# A nanobody on the helical face of a HEPN domain

A phenylalanine on one of the target's helices lies amid the binding site, with other aromatic side chains nearby and charged ones around them. The target is a HEPN domain-containing protein from unclassified Anaerolineae, possibly one domain of a longer chain, and the binder is a nanobody of 113 residues. Nothing here is measured: every structure and outcome is a computed prediction.

Target sequence: MINIEKHVAYWRDTATKDLQFAERLINRDQEIAYGLFFVHLSLEKAIKAHVCKQTKQIPPRIHNLLALAKLGEVGLSQEQRDYCTKMNLYNIEGRYPDMYFPQPSLEKAQEYLATAKEMITWLLNQL

Starting nanobody: QVQLQESGGGLVQAGGSLRLSCAASGNSISYDVMGWYRQAPGKEREFVAAISSDGRTVYADSVKGRFTISRDNAKNTVYLQMNSLKPEDTAVYYCASFDPGYWGQGTQVTVSS

Here is the predicted structure of the unmutated complex.
Amino acid sequence: MINIEKHVAYWRDTATKDLQFAERLINRDQEIAYGLFFVHLSLEKAIKAHVCKQTKQIPPRIHNLLALAKLGEVGLSQEQRDYCTKMNLYNIEGRYPDMYFPQPSLEKAQEYLATAKEMITWLLNQL
Amino acid sequence: QVQLQESGGGLVQAGGSLRLSCAASGNSISYDVMGWYRQAPGKEREFVAAISSDGRTVYADSVKGRFTISRDNAKNTVYLQMNSLKPEDTAVYYCASFDPGYWGQGTQVTVSS
């Protein structure tokens, strides 16, 4: 028997931990690409908490933030959709990434991080 | 409070392999992002690899294809399998949780040519 509340809490709580790690990578270590990977992962997990709550099942292994938001019936604004589309670019897990897209500046990465903090707060408050 | 203890370092010839371990105590790390950093003499500490709670991994470009991070949440332990070692991999390797105040003491890896 799947305990939905426990699984929702797992995705919620680990989204927060991934975001804290992303902030350290970006702000302290200036490891922009790896930090933004964890920004994307934190958004993914926050949305997976909604998918888990909505479907009453373990979320699928999907990494596209818009596809997950649709599954979780999360009503995103156009600005939020545009941001998620951009953040999907930083999903570089497990593979030798294609290195031909430009890395953003530290200032831009910090802007993406701040936007993620706001969006994750908004997502988690709706659970 | 998490306490981290690295082990498995040593002297190895170029092309060789080592497996580092990081045993955590005090608290479970099963929800945490865990990582490895390294610091060579006269250089700043640099990111090596990280693993999320659900097993997603990221590697620094300099180690991709040669190093593998893994975790065993039941043993509260993180590993770094280092293959095809090069002299430039010589460093003290540190295990870290998501908070930079929780580093281990480090384990020395020395790769001779």

Numbering runs sequentially along each chain, without an antibody scheme. The central phenylalanine is the target's Phe38, which, together with the neighboring Phe21, meets the binder's Val33 in CDR1 and Ala50 in CDR2. Every change is made in the binder, and each mutant is compared with the parent sequence, meaning the best design up to that point.

## 1. Arg56→Ser

Engineered into the parent sequence, Arg56→Ser in CDR2 is predicted to loosen binding greatly. The arginine forms salt bridges with the target's Glu44 and Glu93, hydrogen-bonds to its His63 and Asn91, and lies against its Phe37 and Leu41. The mutant cannot be placed on the target with confidence. Serine has neither the charge nor the reach of arginine, which probably accounts for the loss.

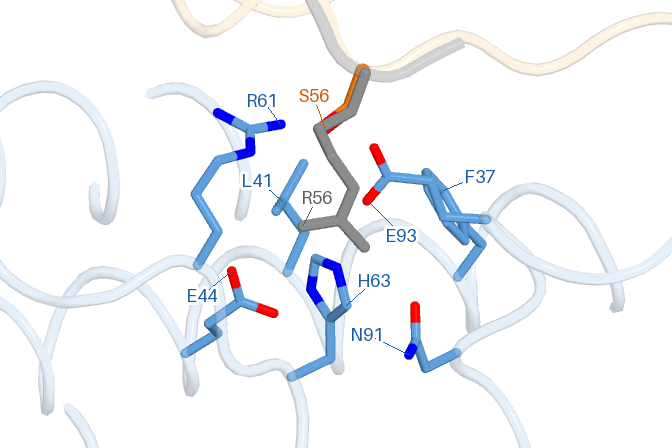
Arg56→Ser near the target's Glu44, His63 and Glu93, with the old side chain gray, the new one orange and target residues blue. These views use one predicted model apiece and draw its polar contacts as dashes; some don't hold up in repeat predictions, and the text doesn't count them.

## 2. Ser52→Glu

The next change is Ser52→Glu, also in CDR2, and predicted binding worsens. The serine only grazes the target's Asp18, Phe38, Leu41 and Lys45. The mutant docks differently, its glutamate hydrogen-bonding to the target's Asn64 and Asn88 and resting on Leu66 and Thr85. The relocation suggests that the original site has little room for a longer side chain. The change is discarded.

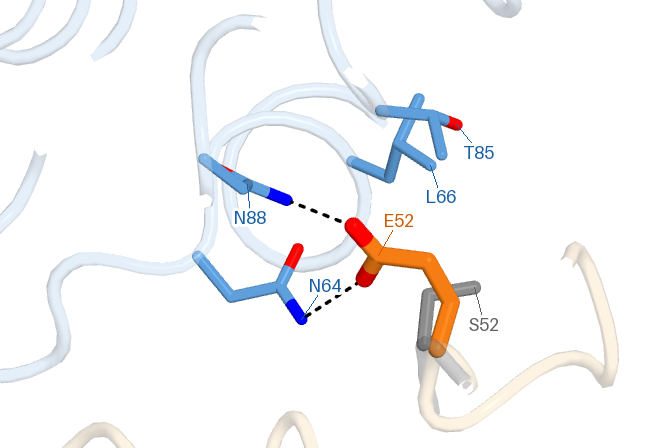
Ser52→Glu with the target's Asn64, Leu66, Thr85 and Asn88, the old binder superimposed on the new pose.

## 3. Pro100→Tyr

Relative to the parent sequence, Pro100→Tyr in CDR3 weakens the predicted association. The proline merely brushes the target's Arg24, yet the tyrosine mutant has no reliable binding mode. So slight a contact does not explain the result, though a bulky ring may suit this loop poorly. Proline stays.

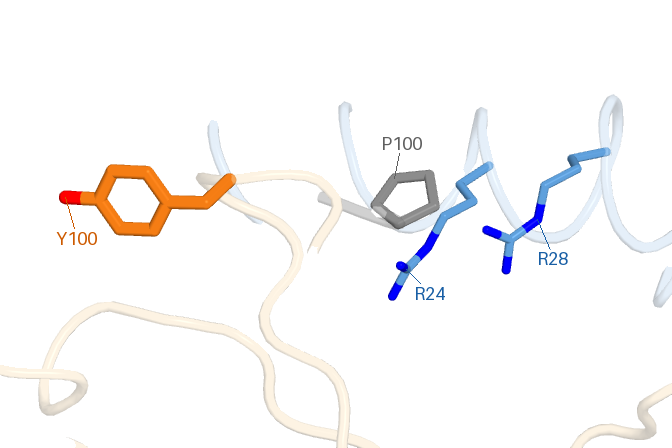
Pro100→Tyr beside the target's Arg24 and Arg28, with the mutant overlaid on the parent's pose.

## 4. Thr57→Tyr

For Thr57→Tyr in CDR2, the computed verdict on binding is favorable. The threonine makes a backbone-to-backbone hydrogen bond with the target's Gly94, whereas the tyrosine has no consistent contact in this mutant. Nearby, the binder's Ser52 settles against the target's Phe38. The benefit may be indirect, through the set of the loop, since the new ring has no partner to explain it. This mutant becomes the parent sequence.

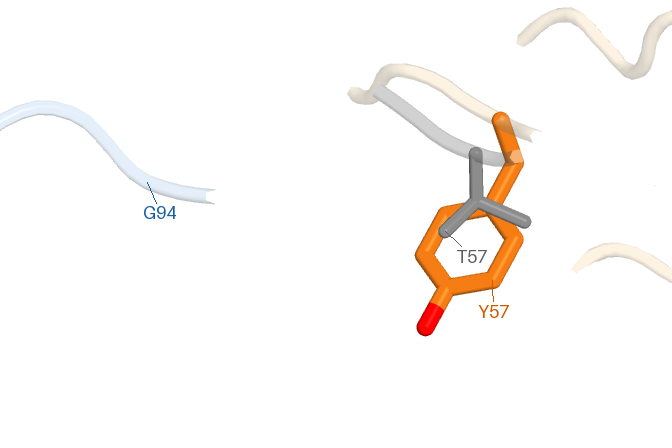
Thr57→Tyr next to the target's Gly94.

## 5. Val33→Phe

Should Val33→Phe be adopted in CDR1, the target is expected to be held far more weakly. The valine nestles against the target's Asp18, Phe21 and Phe38. With phenylalanine in its place, no convincing complex emerges. An aromatic partner might seem to suit those rings, but the space is probably too small for it. Valine is kept.

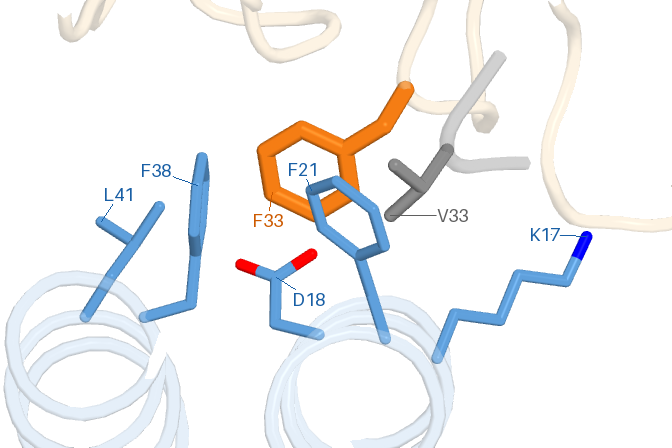
Val33→Phe among the target's Asp18, Phe21 and Phe38.

## 6. Val33→Ile

After Val33→Ile, predicted binding is sharply reduced. Isoleucine touches the same target residues as valine: Asp18, Phe21 and Phe38. In the framework, the binder's Lys64 gains contact with the target's Pro97, while the binder's Tyr37 stops packing against the target's Asp29. These shifts hardly explain so large a penalty, but both substitutions at position 33 point to a fit too close for even one extra carbon. Valine again stays.

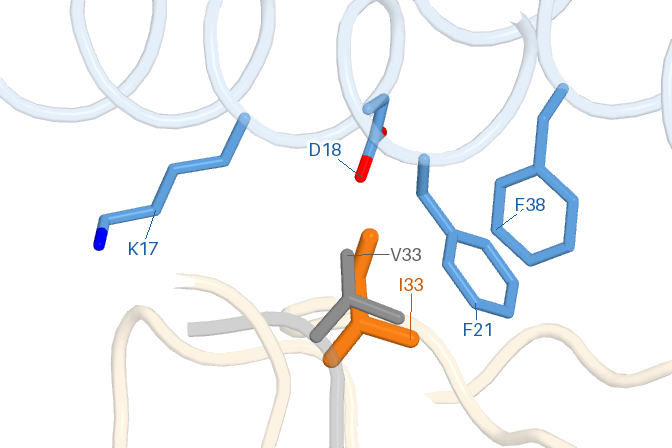
Val33→Ile against the target's Asp18, Phe21 and Phe38.

## 7. Asp32→Ser and Ser52→Glu

Introduced together, Asp32→Ser in CDR1 and Ser52→Glu in CDR2 loosen modelled binding severely. The first removes a salt bridge to the target's Lys17, and the second puts a long acid where serine rests on the target's Phe38. The mutant's placement is uncertain. Glu52 is already unfavorable alone in an earlier parent, so the cost of losing the salt bridge cannot be separated out. Neither change is kept.

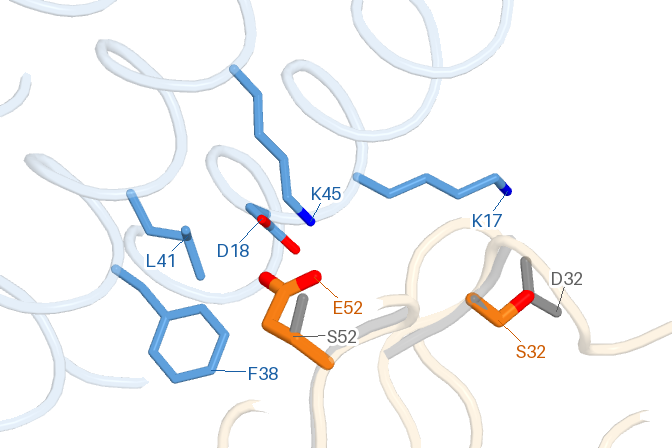
Asp32→Ser and Ser52→Glu near the target's Lys17, Asp18, Phe38 and Lys45, with the mutant overlaid on the parent's pose.

## 8. Ser52→Lys and Arg56→Gln

When Ser52→Lys and Arg56→Gln are combined in CDR2, predicted binding becomes much worse. In this parent, Arg56 pairs with the target's Glu44, hydrogen-bonds to its His63 and leans on its Leu41, despite the like charge of its Lys48 nearby. Glutamine cannot form that salt bridge, and lysine may crowd the spot where Ser52 meets the target's Phe38. No dependable pose is found, and either change could be responsible. Both are dropped.

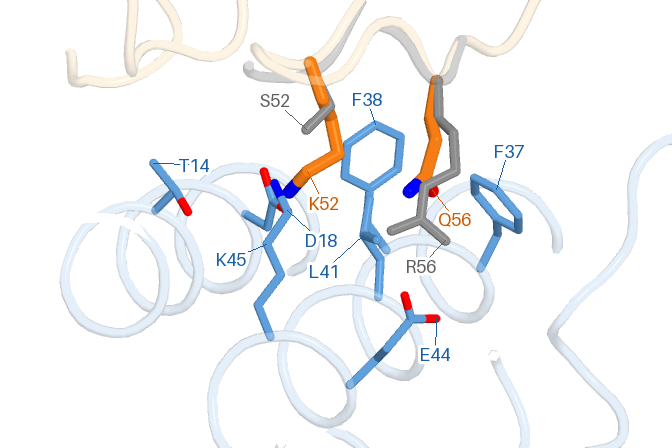
Ser52→Lys and Arg56→Gln near the target's Asp18, Phe38, Leu41 and Glu44, with the mutant overlaid on the parent's pose.

## 9. Phe98→Asn and Pro100→Gly

Compared with the parent sequence, Phe98→Asn with Pro100→Gly in CDR3 strengthens the computed association. The phenylalanine lies on the target's Phe21 and Arg24. Asparagine still touches Phe21, reaches the target's Lys17, and hydrogen-bonds to that residue's backbone and to the target's Gln20. Gly100 skims the target's Arg24, where the proline has no lasting contact.

Elsewhere, the binder's Phe47 and Ala50 gain packing on the target's Phe21 and Phe38, respectively. The binder's Tyr31 leaves the target's Lys17, Ser52 eases off Phe38, and the binder's Asp61 loses a hydrogen bond to the target's Tyr34. New polar bonds and a more flexible loop could both help, so neither change can be credited alone. Both are carried forward.

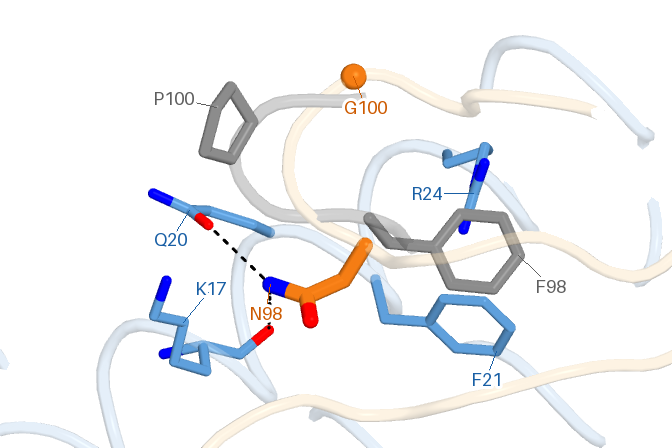
Phe98→Asn and Pro100→Gly with the target's Lys17, Gln20, Phe21 and Arg24.

## 10. Ser52→Asp

For Ser52→Asp, the prediction is strongly unfavorable. The serine lightly touches the target's Asp18, Phe38, Leu41 and Lys45, and the aspartate mutant finds no credible pose. Although an acid might pair with Lys45, it would also approach Asp18 and add bulk in what appears to be a confined space. Serine remains.

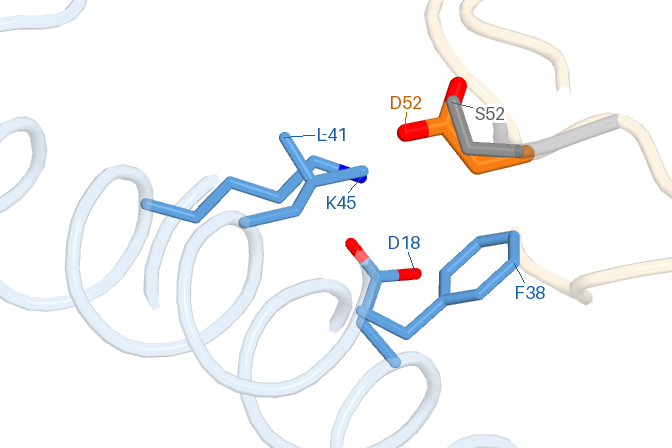
Ser52→Asp among the target's Asp18, Phe38, Leu41 and Lys45, with the mutant overlaid on the parent's pose.

## 11. Tyr59→Ser

With Tyr59→Ser in CDR2, the target is expected to be held more tightly. The tyrosine's backbone hydrogen-bonds to the target's Tyr34, which the serine scarcely touches. However, the binder's Ser52 now hydrogen-bonds to the target's Asp18 and Lys45, and the binder's Asp61 regains its bond to Tyr34, while the binder's Phe47 loses the target's Phe21. Removing the ring may let CDR2 seat itself better. This mutant becomes the parent sequence.

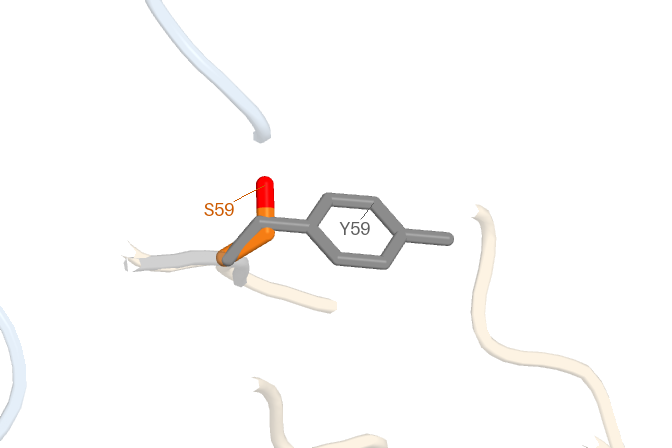
Tyr59→Ser, with no target residue close enough to be drawn.

## 12. Ser52→Tyr and Val58→Ile

Following Ser52→Tyr and Val58→Ile, both in CDR2, modelled binding falls steeply. The parent's serine bonds to the target's Asp18 and Lys45, and its valine fits against the target's Tyr34, Phe37 and Phe38. The mutant has no well-defined position on the target. Both changes add volume beside Phe38, making crowding plausible, but their shares are unknown. Neither is retained.

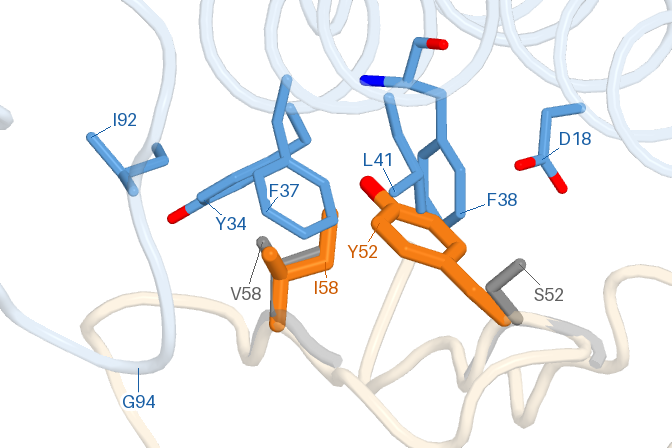
Ser52→Tyr and Val58→Ile near the target's Asp18, Tyr34, Phe37 and Phe38, with the mutant overlaid on the parent's pose.

## 13. Ser52→Ile

Placed in the parent sequence, Ser52→Ile is predicted to loosen binding greatly. Isoleucine lacks the hydroxyl that suits the target's Asp18 and Lys45, and no trustworthy complex results. Acidic, basic, aromatic and aliphatic replacements all appear in poorer mutants, and all are larger than serine, so size is the likeliest common factor. Serine is kept.

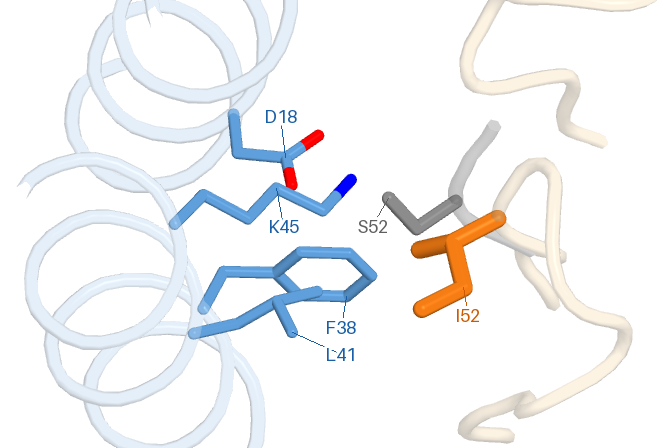
Ser52→Ile among the target's Asp18, Phe38, Leu41 and Lys45.

## 14. Gly55→Lys

The change here is Gly55→Lys in CDR2, and predicted binding holds about level. Glycine and lysine alike make only glancing contact with the target's Glu93, and no salt bridge forms. The added side chain presumably points into solvent. The parent sequence is unchanged.

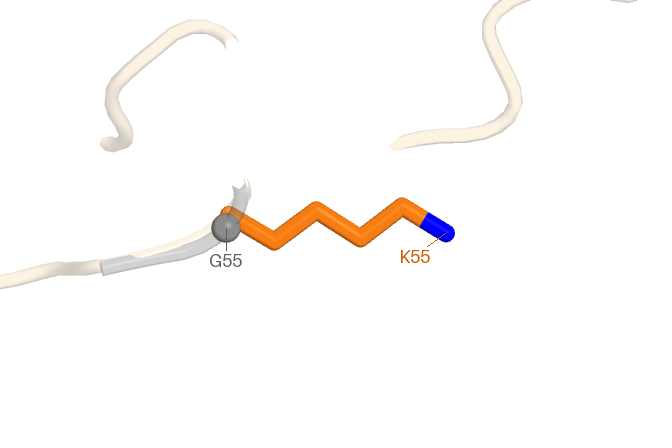
Gly55→Lys, with no target residue near enough to be shown.

## 15. Asp99→Pro and Gly100→Ser

Against the parent sequence, Asp99→Pro with Gly100→Ser in CDR3 weakens the modelled association. The original residues just brush the target's Arg24 and Arg28, respectively. The proline packs against the target's Lys17 and Gln20, while the serine finds no steady partner. The binder's Tyr31 gains the target's Lys17 and the binder's Lys64 gains the target's Pro97, but packing is lost between Asn98 and Lys17 and between the binder's Tyr37 and the target's Asp29. A stiffer loop may be at fault, though the changes cannot be separated. Both are discarded.

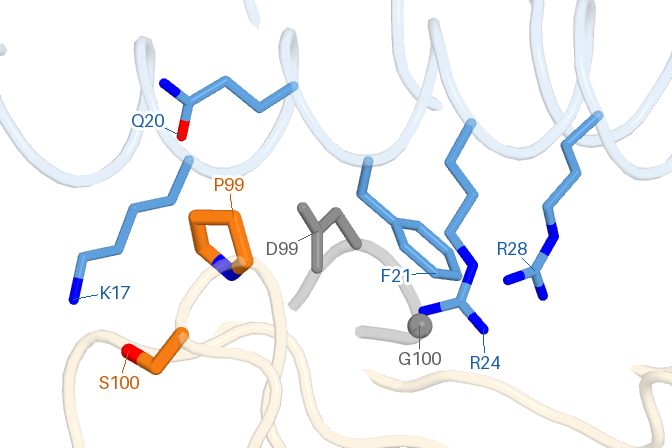
Asp99→Pro and Gly100→Ser with the target's Lys17, Gln20, Arg24 and Arg28.

## 16. Asn98→Ile

For Asn98→Ile in CDR3, the computed verdict is unfavorable. Asparagine rests on the target's Lys17 and hydrogen-bonds to its Gln20, whereas isoleucine packs on its Phe21. The binder's Tyr31 and Val33 gain contact with Lys17, and Ser52 with the target's Phe38, but the binder's Tyr37 and Ala50 lose their packing on the target's Asp29 and Phe38, respectively. A polar amide seems to suit this spot better than added hydrophobic surface. Asparagine stays.

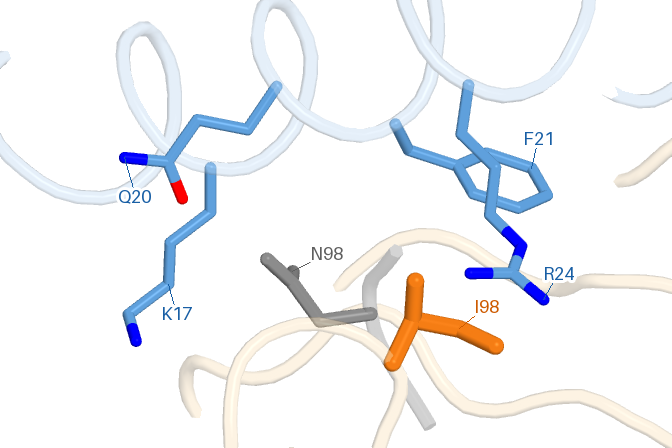
Asn98→Ile with the target's Lys17, Gln20, Phe21 and Arg24.

## The resulting design

The best design carries Thr57→Tyr, Tyr59→Ser, Phe98→Asn and Pro100→Gly. It is predicted to bind far better than the starting nanobody, with a confidently modelled interface. In this complex, Tyr57 shows the backbone bond to the target's Gly94 first seen with threonine.

Final nanobody: QVQLQESGGGLVQAGGSLRLSCAASGNSISYDVMGWYRQAPGKEREFVAAISSDGRYVSADSVKGRFTISRDNAKNTVYLQMNSLKPEDTAVYYCASNDGGYWGQGTQVTVSS

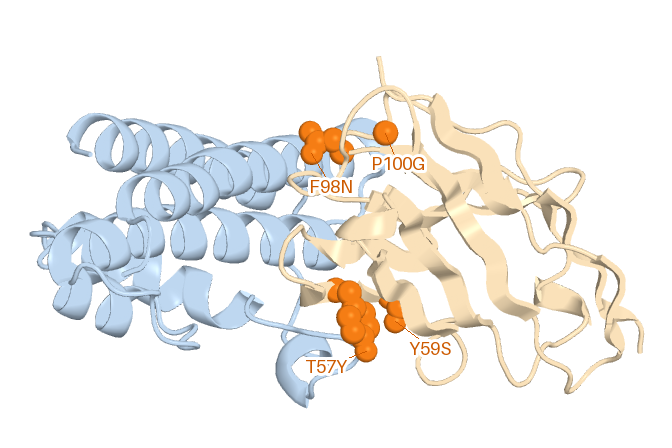
The whole final complex, with the target pale blue, the binder pale orange and the side chains that differ from the start as orange spheres.

## What this target wants from a binder

The predictions favor compact hydrophobic side chains over the target's Phe21, Phe37 and Phe38, supplied by the binder's Val33, Ala50 and Val58. Around these they favor well-matched polar groups: a small hydroxyl at position 52 for the target's Asp18 and Lys45, a long cation at 56 for its Glu44 and His63, and an amide at 98 for its Gln20. Tyrosine at 57 and serine at 59 appear to help indirectly, while position 55 tolerates lysine.

Other binder contacts are present but not tested singly. Asp32 pairs with the target's Lys17, and Tyr31 and Ser53 engage its Tyr10 and Thr14. In the framework, Tyr37, Phe47, Asp61 and Lys64 meet the target's Asp29, Leu25, Tyr34 and Arg95, respectively.

The predictions argue against enlarging Val33 or Ser52, giving up Arg56, or placing isoleucine at 98 or tyrosine at 100. On this surface, a close fit appears to count for more than added bulk.